Editing a nanobody against an Mrr domain protein

The target is a type IV restriction endonuclease Mrr domain-containing protein from Campylobacterota.

Target sequence: MKEIVDFVQEKKLVFKSFRPIEIKSLGSRKKIDIYLAVDLKKYYACIIHIKKKSKILTKEALELMVLHEKLELLNDSKIKKKYIYIQAPLCSKAKALMQENKWMVWHQPILSN

Starting nanobody, numbered sequentially along the chain: QVQLVESGGALVQPGGSLRLSCAASGFTFNDVMMRWYRQAPGKEREWVAGIFIDTGYPSYEDSVKGRFTISRDDARNTVYLQMNSLKPEDTAVYYCAAHEFIVSPRGRVKKYWGQGTQVTVSS

Predicted complex (target, then binder):
């Protein structure tokens, strides 16, 4: 929570509401954080935060984008804004794939030690 | 081929209970959300309850929370809707649906429908 709040503030994103979504409520066991927010223009936003050691490849990028589809179904609404904050190694093809699908991708590898 | 078969619809008095069943066949239950929808005469079809098959995590529309319970039987590939404290406004055709989530560049959801079962709540 604190890292995602710091990230949102650093990117100057402002939301009217911002709440965590329990990952299992999306039929997933992934160890990630996902949030539903409403921006000042009243658009829904989906925000994903990943922090892990293993590299994110194209298959995982596809799986993450499916979470947005599931969230739209559960929220019964379009979620126009899509943000992902990645603290993990990231394959360039995976990054390009998400950007092509209108995800705003922010990538900061984890600094160990 | 995917088939969804509903059963259990009936005429019941207000305050009564019913249990609907949805037997599913023809697909692998990997990334599927099963849902009940209902449609009253002259109204649009609305969702009622859903369950992700893999995690068993349920969801409910606000007007049915605390009265309806969705569940699954993994051994029989069947989803149930237990409906308690039924009201006249619950009268509708109830449909079982499956939402299959496809891991692809386009991020697709396939939807399958059952035939429907009539629930009538009347004194």
């Amino acid at each position: 929570m604190k890292e995602i709040v710091d990230f949102v503030q650093e990117k100057k994103l402002v939301f009217k509401s911002f709440r965590p979504i329990e990952i299992k409520s999306l039929g997933s066991r992934k160890k990630i954080d996902i949030y539903l927010a409403v921006d000042l223009k009243k658009y829904y936003a989906c925000i994903i935060h990943i922090k892990k050691k293993s590299k994110i490849l194209t298959k995982e990028a596809l799986e993450l984008m499916v979470l947005h589809e599931k969230l739209e179904l559960l929220n019964d609404s379009k979620i126009k804004k899509k943000y992902i904050y990645i603290q993990a190694p990231l394959c360039s093809k995976a990054k390009a794939l998400m950007q092509e699908n209108k995800w705003m991708v922010w990538h900061q590898p984890i600094l160990s030690n | 081929q995917v088939q969804l078969v509903e059963s259990g619809g009936a005429l019941v008095q207000p305050g009564g209970s019913l249990r609907l069943s949805c037997a599913a066949s023809g697909f692998t239950f990997n990334d599927v959300m099963m849902r009940w929808y209902r449609q009253a005469p002259g109204k649009e079809r609305e969702w009622v309850a859903g369950i992700f098959i893999d995690t068993g995590y349920p969801s409910y529309e606000d007007s049915v929370k605390g009265r309806f319970t969705i569940s699954r039987d993994d051994a029989r590939n069947t989803v149930y809707l237990q409906m308690n404290s039924l009201k006249p406004e619950d009268t509708a055709v109830y449909y079982c649906a499956a939402h299959e989530f496809i891991v692809s560049p386009r991020g697709r959801v396939k939807k399958y429908w059952g035939q429907g079962t009539q629930v009538t709540v009347s004194s």

All structures, and every gain, loss or tie in binding, are computed rather than measured.

Round 1 applies p.Phe52Leu + p.Ser59Ile + p.Phe101Asp + p.Gly107Asn to the binder. Phe52, in CDR2, lies against target Ser25, Leu26, Gly27, Lys70 and Leu74, and Phe101, in CDR3, covers target Val66, Lys70 and Leu73. The other two are peripheral. The predicted outcome for binding is a large decline. No reliable pose emerges, possibly because two central rings are gone.

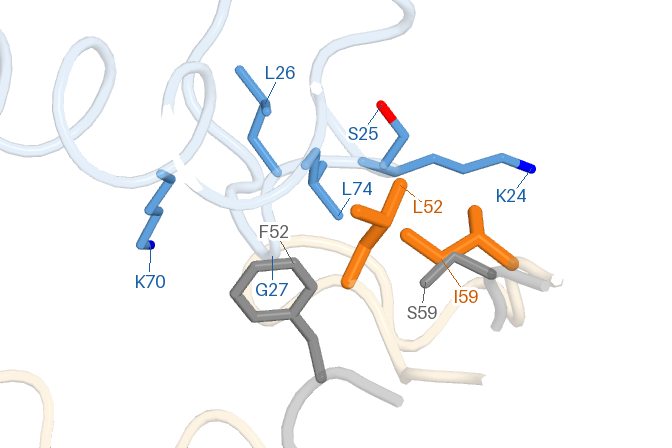
Edits p.Phe52Leu + p.Ser59Ile overlaid on the parent pose near target Leu26 and Leu74, with old side chains gray, new ones orange and target residues blue. These views use one predicted model apiece and draw its polar contacts as dashes; the description keeps to bonds found in a majority of the models.

Round 2 tries p.Arg35Leu + p.Thr55His + p.Tyr57Asn + p.Ile102Trp. Binder Arg35 and Thr55 hydrogen-bond to the target backbone at Leu73 and Lys24 respectively, Tyr57 bonds to target Glu22, and Ile102 grazes target Val66. Relative to the parent sequence, the modelled association weakens greatly. His55 and Asn57 find new backbone bonds, but Leu35 loses contact and binder Phe52 leaves target Ser25 and Leu74, losses that may outweigh the gains.

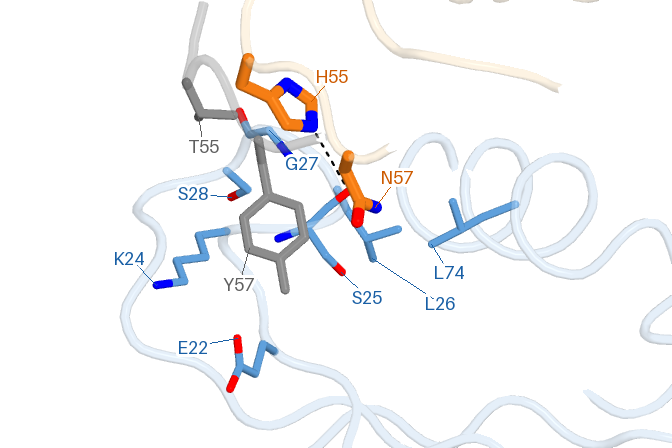
Edits p.Thr55His + p.Tyr57Asn near target Glu22, Ser25 and Gly27.

Round 3 assesses p.Phe52Leu + p.Asp54Ala + p.Phe101Tyr, altering both central rings and the aspartate that salt-bridges target Arg29. This variant's predicted binding is far weaker than the parent's. It has no dependable pose. Alanine cannot keep the charge pair, though any of the edits could be responsible.

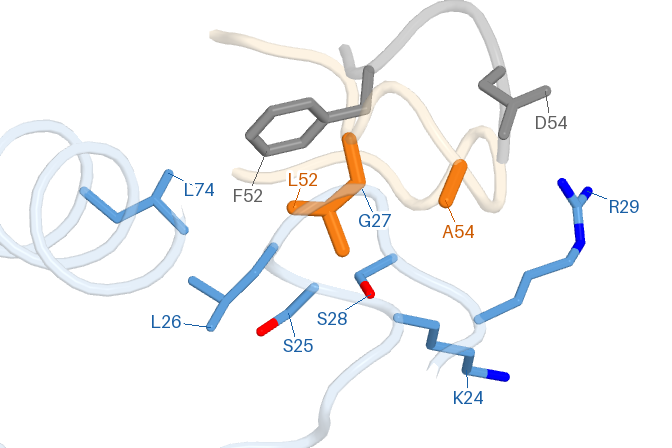
Edits p.Phe52Leu + p.Asp54Ala overlaid on the parent pose near target Leu26 and Arg29.

Round 4 examines p.Phe101Glu alone, replacing the ring over target Val66, Lys70 and Leu73. Computed binding is sharply diminished. The binder cannot be placed with confidence, which suggests that this largely nonpolar helical patch tolerates a carboxylate poorly.

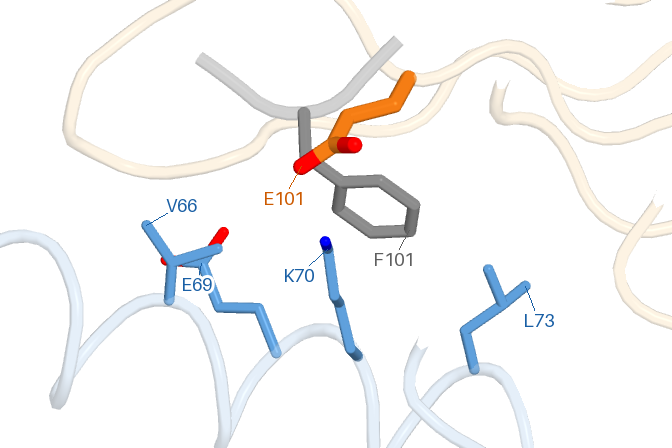
Edit p.Phe101Glu near target Val66, Lys70 and Leu73.

Round 5 brings p.Phe52His + p.Ser104Met + p.Gly107Tyr, changing the CDR2 ring and two residues that skim target Leu62 and Glu69. In the model, the set seems to strongly disfavor complex formation. Met104 reaches target Lys59 and Tyr107 bonds to target Glu69, but His52 keeps only target Gly27, and the bridge to target Arg29 disappears. The added CDR3 contacts apparently cannot offset a loosened CDR2.

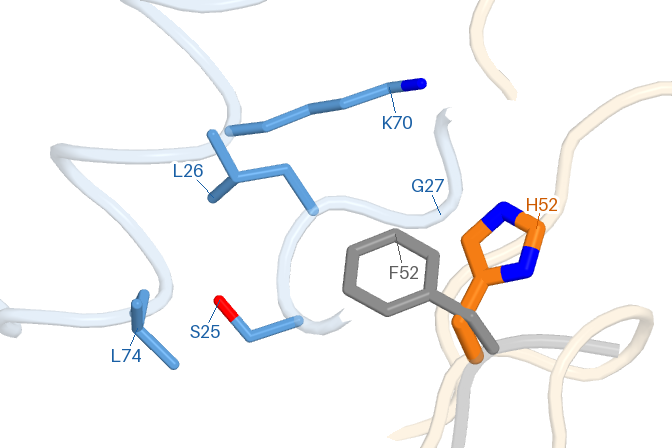
Edit p.Phe52His near target Leu26, Gly27 and Lys70.

Round 6 makes the edit p.Tyr57Glu, where tyrosine bonds to target Glu22 and rests on Lys24 and Ser25. The predicted outcome is an improvement. Glu57 keeps the packing without the hydrogen bond, and binder Val109 gains contact with target Glu69. A negative charge near target Lys24 may help, although no salt bridge appears. This variant becomes the parent sequence.

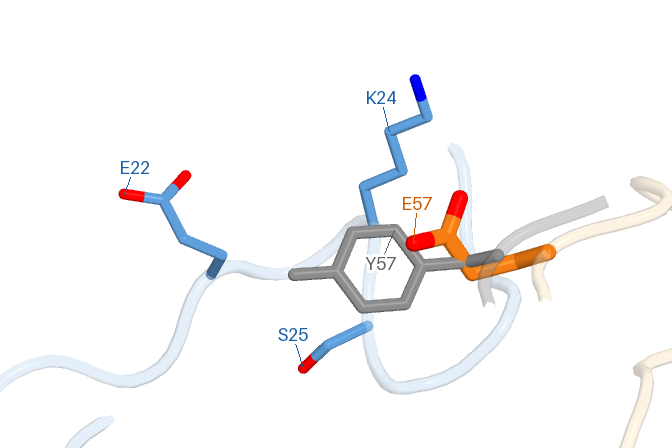
Edit p.Tyr57Glu near target Glu22, Lys24 and Ser25.

Round 7 tries p.Arg35Tyr + p.Ile102His + p.Val103Leu + p.Pro105Ser. Arg35 meets target Leu73, Ile102 grazes target Val66, and Val103 and Pro105 share target Leu62. Relative to the parent sequence, the modelled association weakens greatly. Tyr35 and Leu103 still pack, but Ser105 loses contact and the pose shifts. Proline may supply both nonpolar surface and loop rigidity.

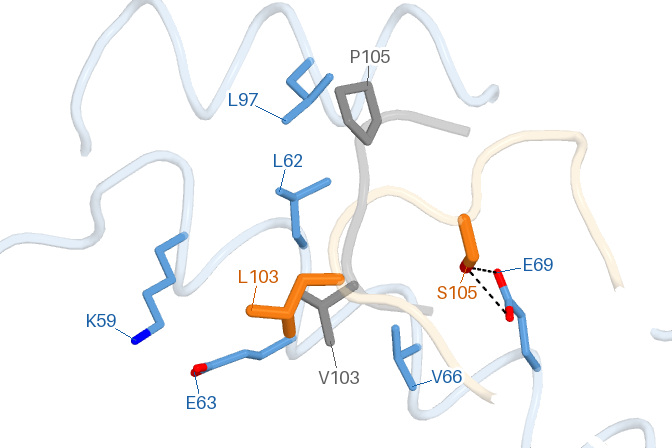
Edits p.Val103Leu + p.Pro105Ser near target Leu62 and Glu63.

Round 8 assesses p.Phe52Trp + p.Glu57Tyr + p.His99Phe + p.Val109Arg. Phe52 now touches target Leu26, Gly27, Lys70 and Leu74, while Glu57 meets target Lys24 and Ser25, His99 target Leu73, and Val109 target Glu69. Predicted binding is stronger than the parent's. Trp52 adds a hydrogen bond to the target Ser25 backbone, Tyr57 regains target Glu22, Phe99 keeps target Leu73, and Arg109 makes only glancing contacts. An indole offers both a broad face and a hydrogen-bond donor, and phenylalanine plausibly suits a leucine neighbor, but neither effect is isolated. All four edits carry forward.

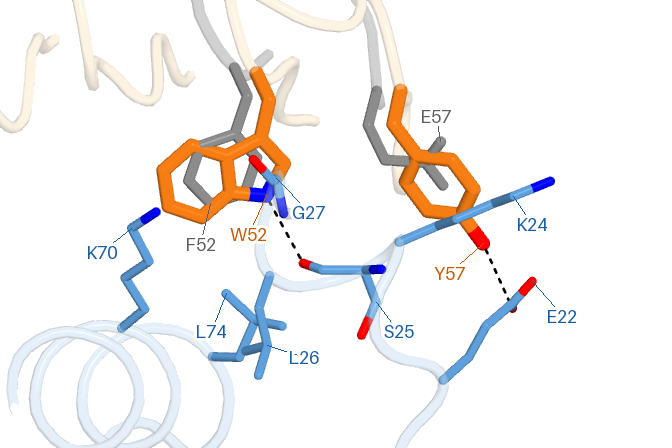
Edits p.Phe52Trp + p.Glu57Tyr near target Glu22, Ser25 and Lys70.

Round 9 examines p.Met33Asp + p.Asp54Gln + p.Ile102Phe + p.Val103Leu. Met33 touches target Leu73, Asp54 pairs with target Arg29, Ile102 is marginal, and Val103 meets target Leu62, Glu63 and Val66. Computed binding is greatly diminished. No convincing pose remains, perhaps in part because glutamine lacks the charge for the salt bridge.

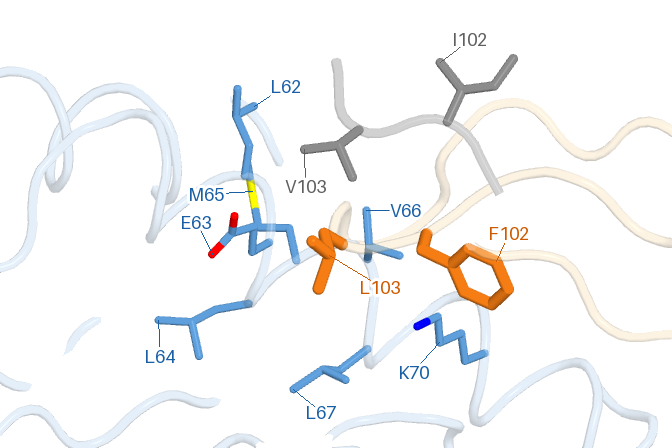
Edits p.Ile102Phe + p.Val103Leu overlaid on the parent pose near target Leu62 and Val66.

Round 10 brings p.Asp31Gly to the CDR1 residue that salt-bridges target Lys70. In the model, it seems to disfavor complex formation. Glycine makes no lasting contact, and binder Asp54 also loses target Arg29, so Asp31 may steady the neighboring loop as well as pair a charge.

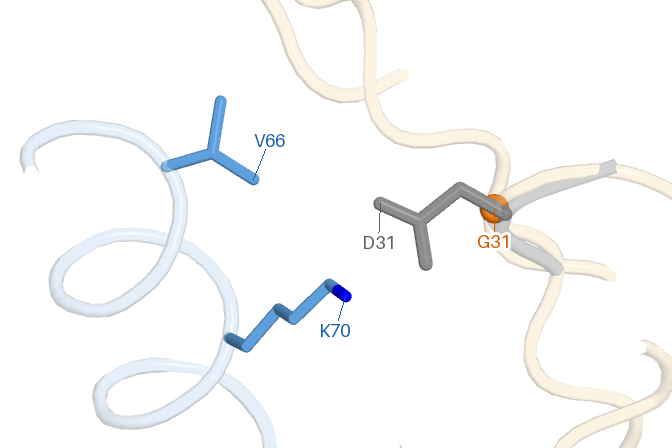
Edit p.Asp31Gly near target Val66 and Lys70.

Round 11 applies p.Trp52Phe + p.Ile53Arg + p.Asp54Arg + p.Arg109Val. Trp52 bonds to target Ser25 and Asp54 pairs with target Arg29, while the others have little or no contact. The predicted outcome is a large decline. No reliable pose is found, plausibly because two new arginines are repelled by target Arg29.

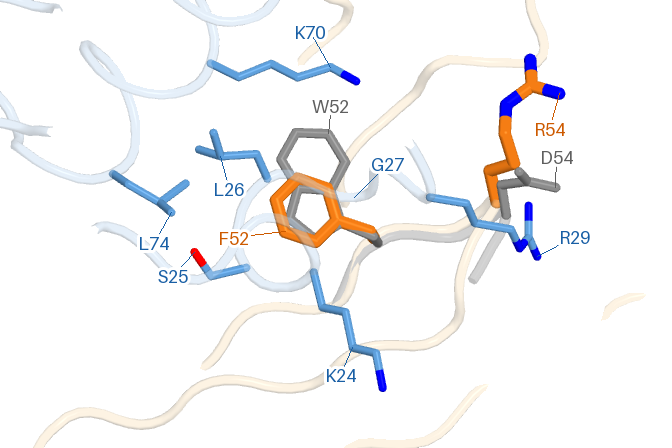
Edits p.Trp52Phe + p.Asp54Arg overlaid on the parent pose near target Ser25 and Arg29.

Round 12 tries p.Asp54Pro + p.Thr55Ile + p.Phe101Trp + p.Pro105Val. Asp54 and Thr55 engage target Arg29, Phe101 covers the target helix from Val66 to Leu73, and Pro105 meets target Leu62. Relative to the parent sequence, the modelled association weakens severely. Without a trustworthy pose, the lost charge pair and crowding by tryptophan are only candidate causes.

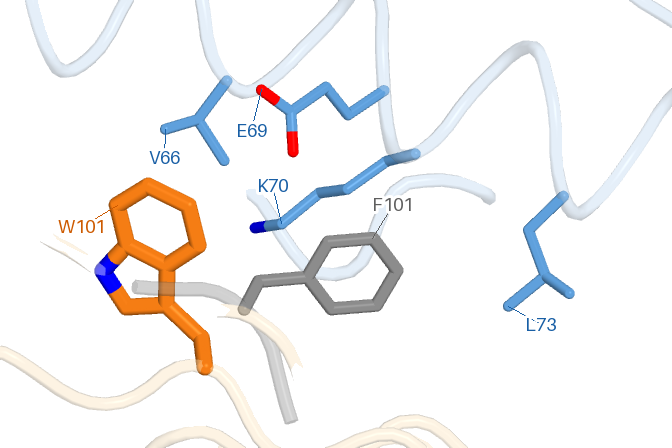
Edit p.Phe101Trp overlaid on the parent pose near target Val66 and Leu73.

Round 13 assesses p.Thr55Glu + p.Phe99Ile + p.Ser104Asn. Thr55 rests on target Gly27 and Arg29, Phe99 on target Leu73, and Ser104 skims target Leu62. Predicted binding is far weaker than the parent's. Ile99 retains its contact and Arg109 gains salt bridges to target Glu69 and Glu72, but neither Glu55 nor Asp54 holds target Arg29. A second acid may disturb that pairing.

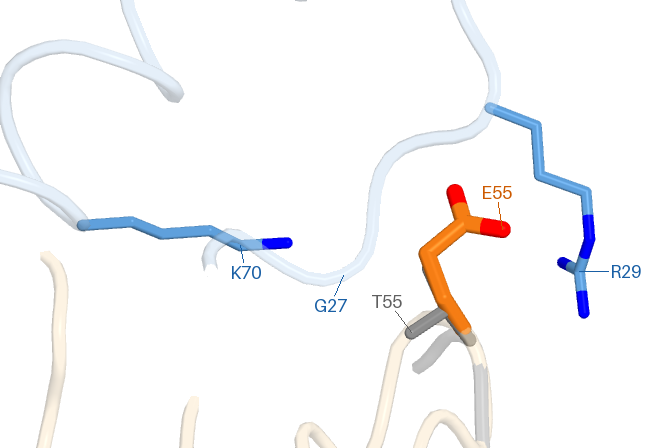
Edit p.Thr55Glu near target Gly27 and Arg29, with the parent overlaid on the new pose.

Round 14 examines p.Asp31Pro + p.Arg35Tyr + p.Phe101Tyr. Asp31 pairs with target Lys70, Arg35 bonds to the target Leu73 backbone, and Phe101 lies against both of those residues. Computed binding is sharply diminished. The model settles on no clear pose. The missing acid is one likely cost, and a hydroxyl in the nonpolar patch could be another.

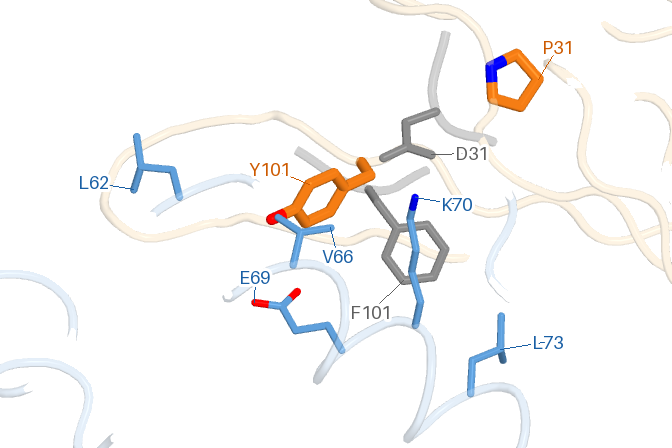
Edits p.Asp31Pro + p.Phe101Tyr overlaid on the parent pose near target Lys70 and Leu73.

Round 15 brings p.Val103Leu alone, where valine touches target Leu62, Glu63 and Val66. Predicted complex formation seems essentially unaffected. Leucine reaches target Lys59 but gives up Val66, apparently an even trade. The parent sequence stays.

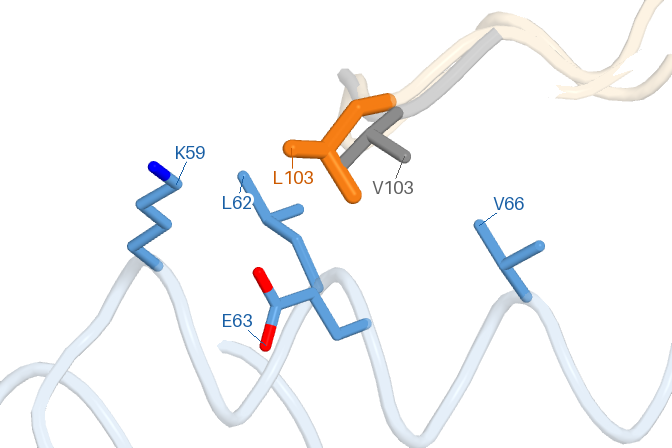
Edit p.Val103Leu near target Lys59, Leu62 and Val66.

Round 16 applies p.Phe29Ser + p.Met33Glu + p.Val103Leu. Binder Phe29 has no stable target contact, Met33 touches target Leu73, and Val103 sits as before. The predicted outcome is an improvement. Ser29 stays clear of the target, Glu33 only brushes target Leu73, Leu103 again reaches target Lys59, and Arg109 gains a backbone hydrogen bond to target Glu69. Since leucine alone is neutral, the CDR1 edits or the combination probably matter, but the contacts do not clearly show how. All three edits carry forward.

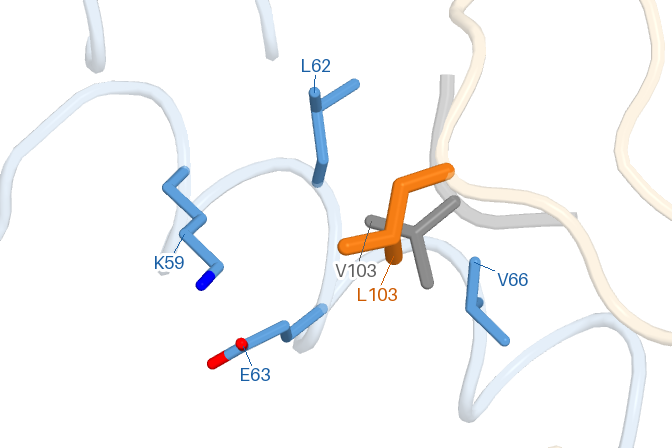
Edit p.Val103Leu near target Lys59, Leu62 and Glu63.

Round 17 tries p.Arg35Ile + p.Trp52Ser + p.Thr55Glu. Arg35 meets target Leu73, Trp52 spans target Ser25 to Gly27 and Lys70, and Thr55 touches target Arg29. Relative to the parent sequence, the modelled association weakens greatly. Ile35 keeps its contact and Glu55 takes over the salt bridge from binder Asp54, but Ser52 scarcely reaches target Gly27. Losing the large ring is a likely cost.

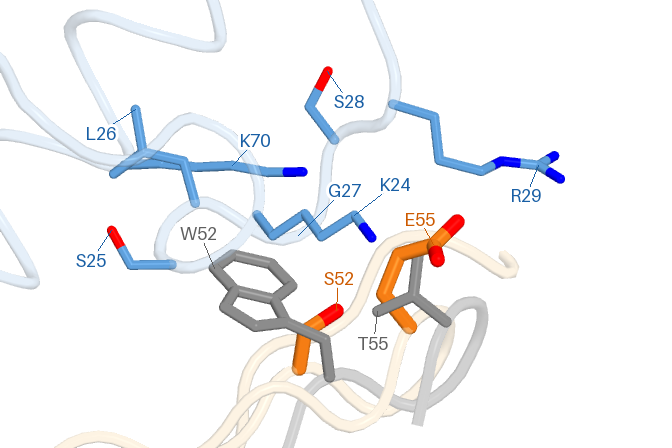
Edits p.Trp52Ser + p.Thr55Glu near target Gly27, Arg29 and Lys70.

Round 18 assesses p.Arg108Gln, at a residue that grazes target Glu69. Predicted binding is on par with the parent's. Gln108 has no lasting contact and binder Arg109 loses its backbone bond, suggesting that this edge contributes little. The edit is not kept.

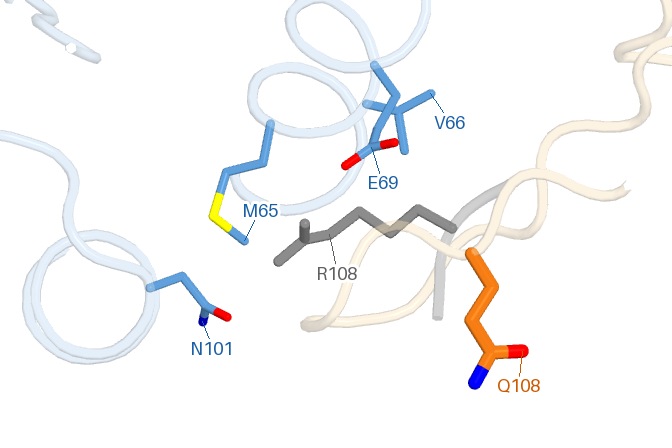
Edit p.Arg108Gln near target Met65 and Glu69.

The best design comes from round 16 and is predicted to bind far better than the start. It carries p.Phe29Ser + p.Met33Glu + p.Phe52Trp + p.His99Phe + p.Val103Leu + p.Val109Arg.

Final sequence: QVQLVESGGALVQPGGSLRLSCAASGFTSNDVEMRWYRQAPGKEREWVAGIWIDTGYPSYEDSVKGRFTISRDDARNTVYLQMNSLKPEDTAVYYCAAFEFILSPRGRRKKYWGQGTQVTVSS

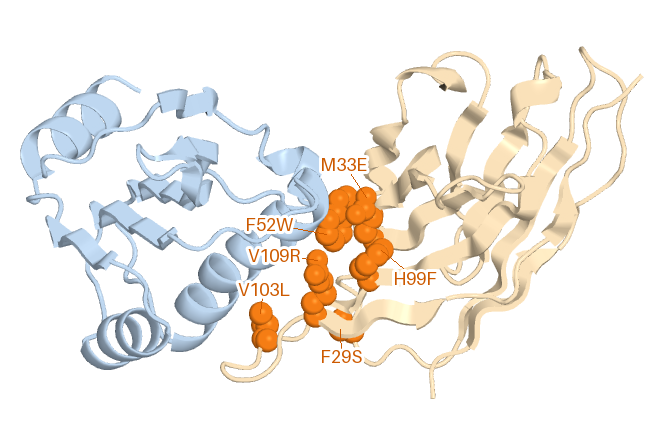
The final complex, with the target pale blue, the binder pale orange and side chains that differ from the start as orange spheres.

The predictions favor a binder with two aromatic anchors: Trp52 across target Ser25 to Gly27 and Lys70, and Phe101 on target Val66, Glu69, Lys70 and Leu73. Around them, they favor aspartates at 31 and 54, paired with target Lys70 and Arg29. Binder Arg35 and Phe99 cover target Leu73, while Pro105 and either valine or leucine at 103 cover target Leu62. Binder position 57 accepts glutamate or tyrosine.

The clearest things to avoid are an acid at binder position 101 and the loss of Asp31. Smaller side chains at 52 and replacements at 35, 54, 55 or 105 also fare poorly, though only ever tested alongside other edits. In these models, extra contacts at the edge do not rescue a disrupted core.